Shaping a minibinder against protein psiB

Our target is protein psiB from Sinorhizobium sp. BJ1, possibly just one domain of it: MKNVAYLLDPETTLFRTVEIADGIGLAPIFSLLGCRLVQMIRFDDSHILFLDEDGLRDGITAFTVFDSYPQPLGGKIVLIRGDGSDPLFSPSIKIEAAAVHFQCCRPVLDPVFVTADDVTPKGLILAGGLADLKVRIERRPPMLLDGRHDVYRNHGKGLNS

We start from this 91-residue minibinder: RRYFRRRGREDGGEEEDDDETDEDYERRVREIVDEIEEKFDNLDLSSPEDVEKALQFAVDQMILKVGVYDDTDVQDVARRVRRRIIRRLRQ

Predicted complex (target, then binder):
Amino acid sequence: MKNVAYLLDPETTLFRTVEIADGIGLAPIFSLLGCRLVQMIRFDDSHILFLDEDGLRDGITAFTVFDSYPQPLGGKIVLIRGDGSDPLFSPSIKIEAAAVHFQCCRPVLDPVFVTADDVTPKGLILAGGLADLKVRIERRPPMLLDGRHDVYRNHGKGLNS
Amino acid sequence: RRYFRRRGREDGGEEEDDDETDEDYERRVREIVDEIEEKFDNLDLSSPEDVEKALQFAVDQMILKVGVYDDTDVQDVARRVRRRIIRRLRQ
Repeated sequence: MKNVAYLLDPETTLFRTVEIADGIGLAPIFSLLGCRLVQMIRFDDSHILFLDEDGLRDGITAFTVFDSYPQPLGGKIVLIRGDGSDPLFSPSIKIEAAAVHFQCCRPVLDPVFVTADDVTPKGLILAGGLADLKVRIERRPPMLLDGRHDVYRNHGKGLNS
Repeated sequence: RRYFRRRGREDGGEEEDDDETDEDYERRVREIVDEIEEKFDNLDLSSPEDVEKALQFAVDQMILKVGVYDDTDVQDVARRVRRRIIRRLRQ
């Protein structure tokens, strides 16, 4: 009997089913995440999320928002059924139903310069030179791969979703 | 009135309501901005690269400490950080 888990990577926005080797404890989870220390967050009554305890390091380029947790989640996320220790089982929720609870987010910086002094060679920012600082968070739903789709980056936009 | 959203600590908490007061928000934002400004001591703010580092650090701190995903709150922190950068450049 093969167990599966769902793996979310906010850098690529991919959310996909992965096989988990049979085993005792959490070693397959650590291998999927590529870390030695994990934190655990309850997804619902039957499911748990595993992620790198230190997933939000300096220079955050992507993170995940989970709608039932008040803090951003860094790094890859593994969704599986269980309570954080063995035994762990394949999710009983469909990947599409799980996906609606996540957003993959990317911070984007866009400084705006509007004065004559904004052309200085040193890049000096004067009070009038930095007219605005726009910071926004791009938010995208996970892109679903059901294990049959080769890592095809179709994006689902313009193509038929 | 601005509020940071907080959730999930409980068990059934009784968060009084989901929102903090304007005074609590202002205090929390000021503390975040002050912490970001401490990073400026190690940067050359006349360098565009170091300004970008300061701004990325500010965004990192907003994401880590506020847990806010509303662009309005991120913009408020960014404007306050901009004012601190400009003040230092005038020296």

The site combines strands and loops of the target. The strands offer nonpolar side chains, including F63, V65, P107, L109, L133, V135 and I137, alongside charged K134, R136 and R139. The loops add L56, R57, I60, P72, L124, L126 and A127.

Everything said here about binding is read from computed structures, with no experiment behind it. Each mutant is built on, and compared with, the best design so far, which we call the template. Mutations always refer to the binder. Our first template is the starting design, which the model cannot place reliably on the target.

1. L55->M + Y69->W + D71->W is predicted to be damaging. The mutant puts a flexible sulfur-containing side chain in helix 2, and bulky indole rings in the following loop and in helix 3. Neither design docks convincingly, so we have no contacts to explain the difference. We keep the starting design.

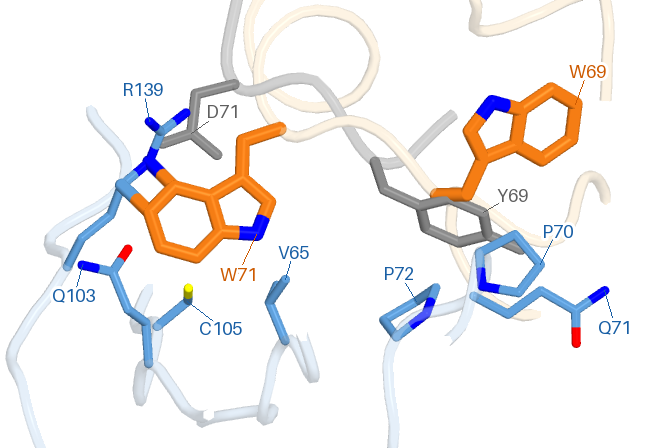
Y69->W + D71->W near target V65, P72 and R139, with the old binder laid onto the new pose, old side chains gray, new ones orange and target residues blue. Throughout, dashed lines are the polar contacts of just the one model drawn; the description keeps to bonds found in a majority of the models.

2. E52->Y + L55->M + V74->L gives a far better predicted binder, and a defined interface appears. In helix 2, Y52 lies against target L109 and L133 and hydrogen-bonds to the L109 backbone, while M55 also meets target L133. In helix 3, L74 covers target V135 and I137. Replacing a carboxylate with a ring and lengthening a valine plausibly suits this greasy surface, although we cannot divide the credit. This becomes the template.

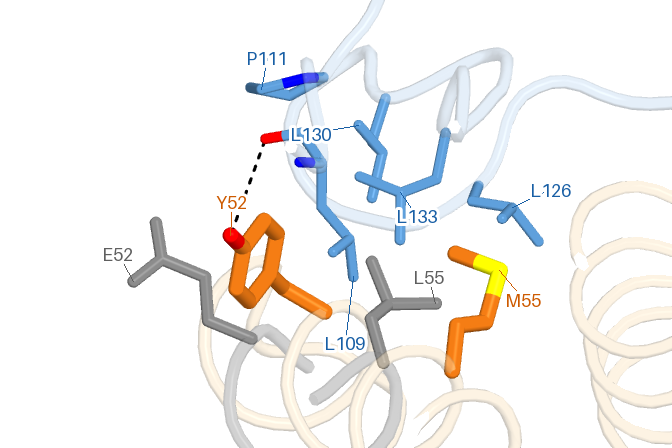
L55->M + E52->Y beside target L109, L126 and L133.

3. With Q56->R + D71->E + R82->K, we get a poorer predicted binder. In helix 2, R56 retains the contact with target L109 and adds a hydrogen bond to the target's I60 backbone. In helix 3, E71 still bonds to the backbone of target I137 but lacks the aspartate's salt bridge to target R139. K82 holds the backbone of target A131, yet both it and binder I86 lose target L126. These losses may outweigh the gains. The template stays.

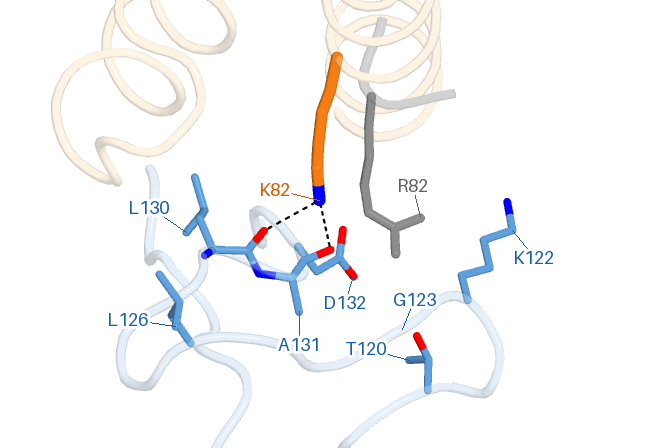
R82->K among target L126, A131 and D132.

4. Q56->V + V59->L + G67->R is predicted to be severely damaging, leaving no reliable pose. In the template, helix 2 sets Q56 against target L109 and V59 against target V135, while loop residue G67 skims target P70 and P72. Valine may be too short at 56, or the larger residues may crowd the interface. We drop all three.

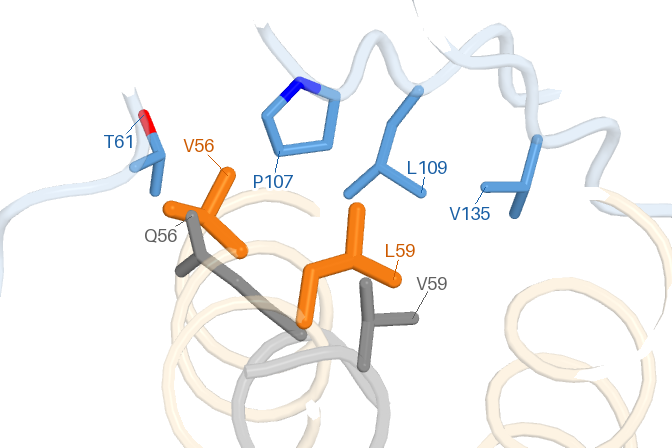
V59->L + Q56->V near target P107, L109 and V135.

5. I63->V + Q75->F + I86->L makes a much poorer predicted binder, again without a dependable placement. Binder I63, in helix 2, nestles among target I60, F63, P72 and P107, and valine would fill less of that space. In helix 3, Q75 hydrogen-bonds to the backbone of target L133 and V135, which a phenyl ring cannot do, and I86 touches target L126. Any of these changes could be responsible, and none is kept.

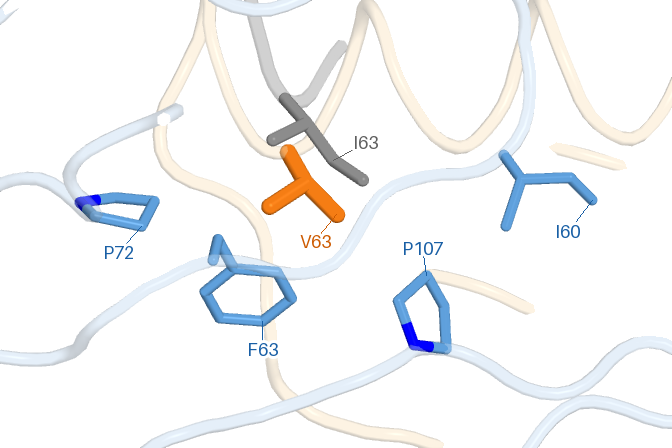
I63->V surrounded by target I60, F63, P72 and P107.

6. For S46->T + D71->G + R82->I, the predicted damage is large. The loop residue at 46 gives up only a glancing contact with target A127. Glycine at 71, however, loses the hold on target R136, I137 and R139, and may loosen helix 3. I82 reaches target L133 but leaves L126 and the A131 backbone. The binder shifts, with its Y52 coming away from target L133. Our template is unchanged.

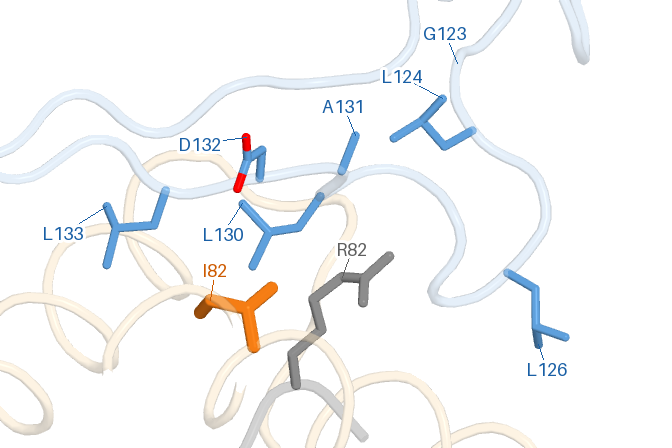
R82->I near target L126, A131 and L133.

7. L45->M + Y52->S + L74->A is predicted to be highly damaging, and the model no longer settles on a pose. Loop residue L45 only brushes target A127. The likelier cause is shrinking the side chains that cover target L109 and L133 from position 52, and V135 and I137 from position 74. We set this mutant aside.

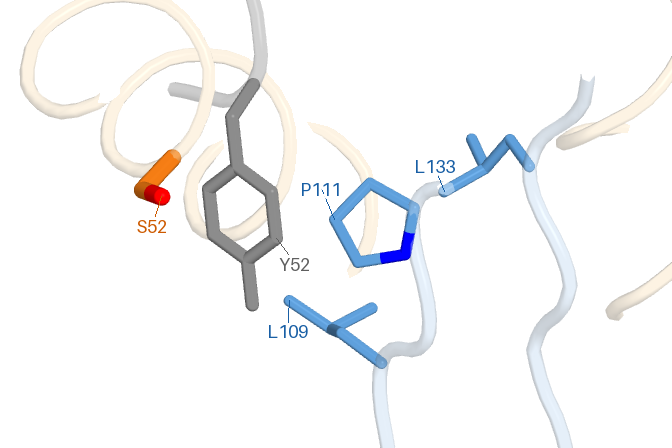
Y52->S facing target L109, P111 and L133.

8. L45->F + F57->M + D60->S is a far poorer predicted binder. F45 grazes target L126 in place of A127, and position 57 in helix 2 makes no lasting contact either way. Binder S60 actually gains packing and a backbone hydrogen bond with target I60. But the pose moves, separating binder P48, Y52 and Y69 from target A127, L133 and F63 respectively. A local gain seems not to pay for that displacement, so the template stands.

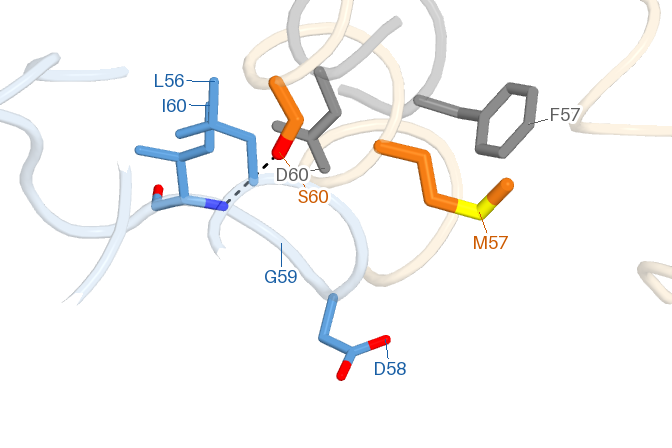
D60->S + F57->M near target L56, G59 and I60.

9. R1->Y + Y52->V + Q75->M is predicted to do heavy damage, with no trustworthy docking. The binder's first residue has no persistent target contact to lose. Valine at 52, though, lacks the ring's reach toward target L109 and L133, and methionine cannot replace the amide's bonds to the target strand at L133 and V135. We discard the set.

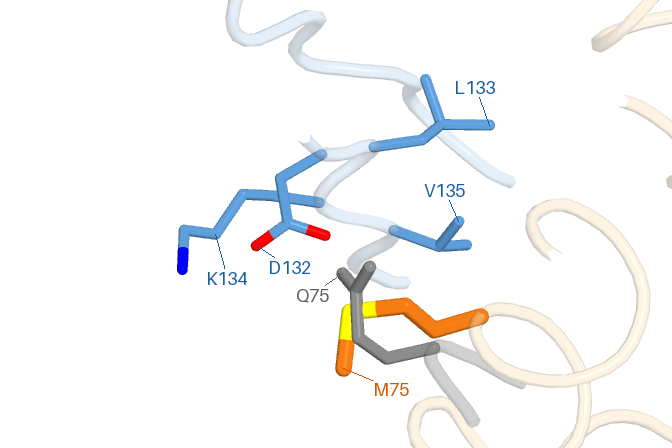
Q75->M alongside target L133, K134 and V135.

10. L74->M + R82->L + I86->F, all in helix 3, yields a much poorer predicted binder. M74 keeps target V135 but loses I137. L82 forfeits target L126 and the bond to the A131 backbone, and F86 leaves target L126 too. Binder R79 also approaches target K134, bringing like charges together. Extra hydrophobicity apparently cannot substitute for fit, and we retain the template.

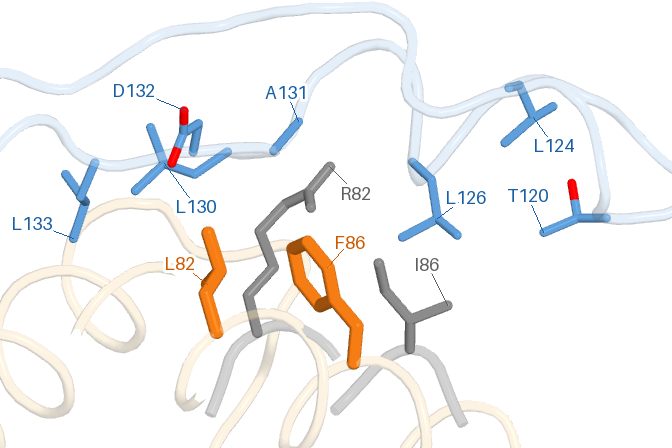
R82->L + I86->F near target L124, L126 and A131.

11. L64->Y + D71->E + R82->K is predicted to be advantageous. In helix 2, Y64 extends the leucine's contact with target L56 to R57. E71 again trades the salt bridge to target R139 for packing against I137. K82 keeps its bond to target A131 and now lies against both L124 and L126. Mutant 3 shared these two helix 3 mutations, so the difference comes from having Y64, keeping Q56, or both. This is our new template.

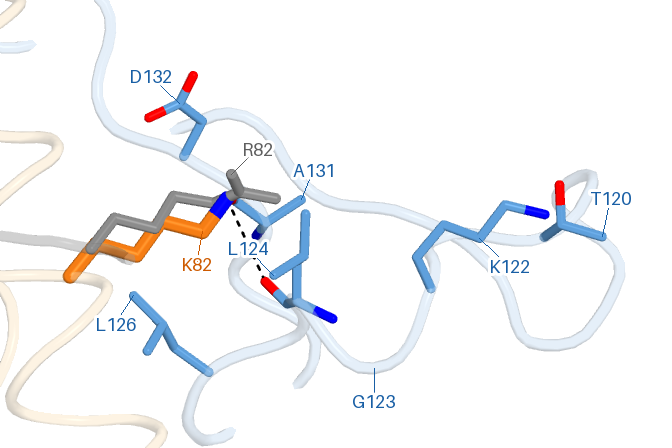
R82->K beside target L124, L126 and A131.

12. Y52->A + M55->L + Y69->D produces a far poorer predicted binder that cannot be placed with confidence. The mutations at 52 and 55 alter the cover over target L109 and L133. In the binder's loop, a small charged group replaces the ring resting on target F63, V65 and P72. Stripping aromatic rings from both nonpolar patches is a plausible cause. Nothing carries forward.

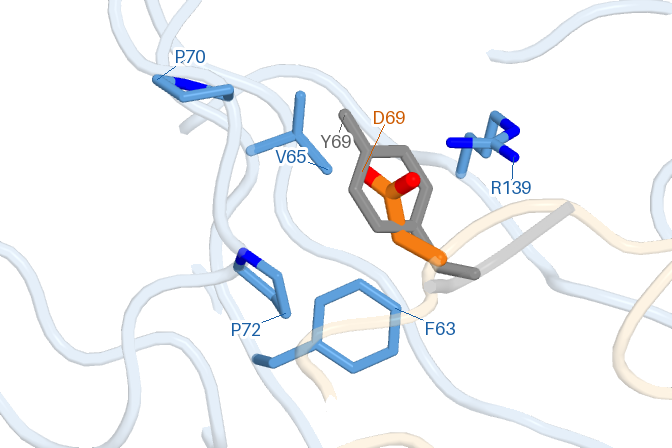
Y69->D facing target F63, V65 and P72.

13. The predicted effect of S46->L + Y69->R + Q75->M is strongly damaging, and the pose becomes uncertain. S46 is marginal, just skimming target A127. Arginine probably suits target F63, V65 and P72 less well than tyrosine, and methionine at 75 again removes the amide that bonds to the target backbone. The template holds.

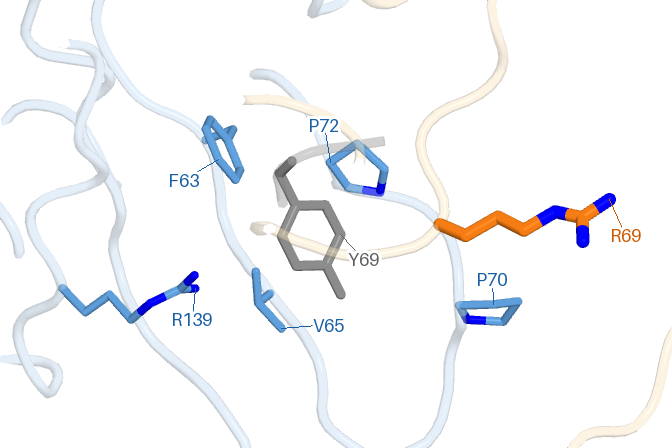
Y69->R near target F63, V65 and R139, with the mutant laid onto the template's pose.

14. N42->E + Q56->R + A78->L gives a better predicted binder. Position 42, in helix 1, has no sustained target contact before or after. Whereas Q56 only grazes target L109, R56 lies along target P107 and L109 and hydrogen-bonds to the backbone of I60 and P107. In helix 3, L78 rests on target V135, which alanine scarcely reaches. Both longer side chains may help, but R56 also appeared in mutant 3, so context seems to matter. We adopt all three.

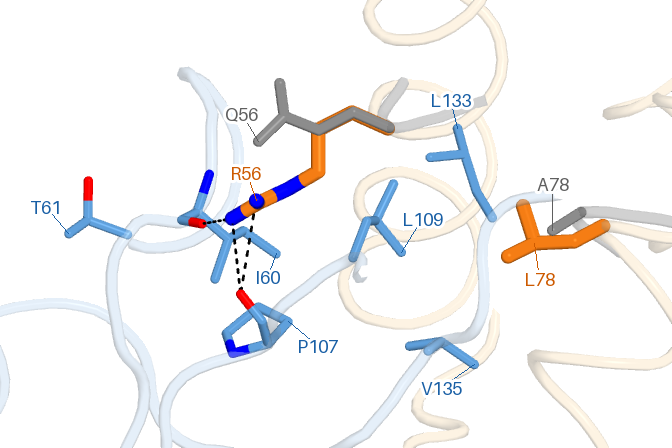
Q56->R + A78->L among target I60, P107, L109 and V135.

15. L45->D + I63->L + Q75->R is predicted to be very damaging, with no convincing pose. Position 45 only brushes target L126 and A127. Leucine at 63 changes the branching among target I60, F63, P72 and P107. Arginine at 75 may overshoot the backbone at target L133 and V135, and brings positive charge near target K134. We keep the template.

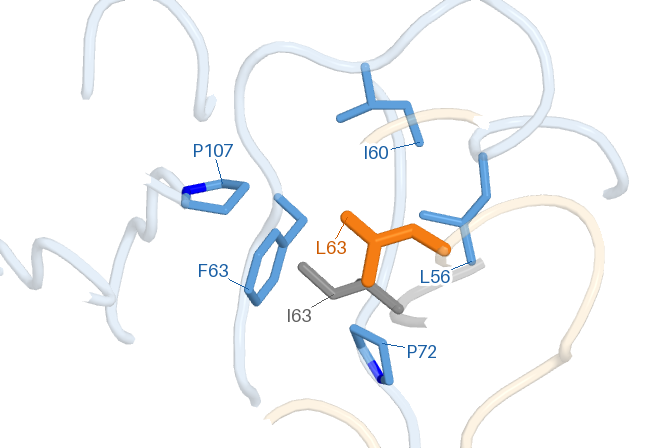
I63->L among target I60, F63, P72 and P107.

The best design overall is mutant 14, a far better predicted binder than the start, with a confidently modelled interface: RRYFRRRGREDGGEEEDDDETDEDYERRVREIVDEIEEKFDELDLSSPEDVYKAMRFAVDQMIYKVGVYDETDLQDVLRRVKRRIIRRLRQ

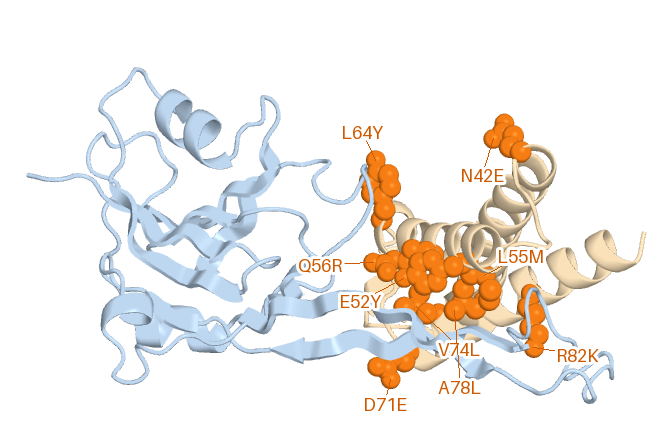
The final complex, with the target pale blue, the binder pale orange and side chains that differ from the start shown as orange spheres.

So what does psiB want? The predictions favor well-fitted nonpolar side chains on binder helices 2 and 3 and the loop between them. Binder Y52 and M55 cover the target's L109 and L133 patch, while L74 and L78 cover the V135 and I137 patch. Binder I63 and Y69 flank target F63 and P72, and Y64 reaches target L56 and R57. Binder P48, V51, I85 and I86 meet the target loop from L124 to A127.

They also favor polar residues that reach the target's backbone: binder Q75 to target L133 and V135, an acidic residue at 71 to I137, lysine or arginine at 82 to A131, R56 to I60 and P107, and D60 to I60.

The predictions argue against shrinking binder positions 52 or 74, charging 69, reshaping I63, replacing Q75, or putting glycine at 71 or a purely nonpolar residue at 82. Because the mutations came in groups, these preferences remain inferences about each position.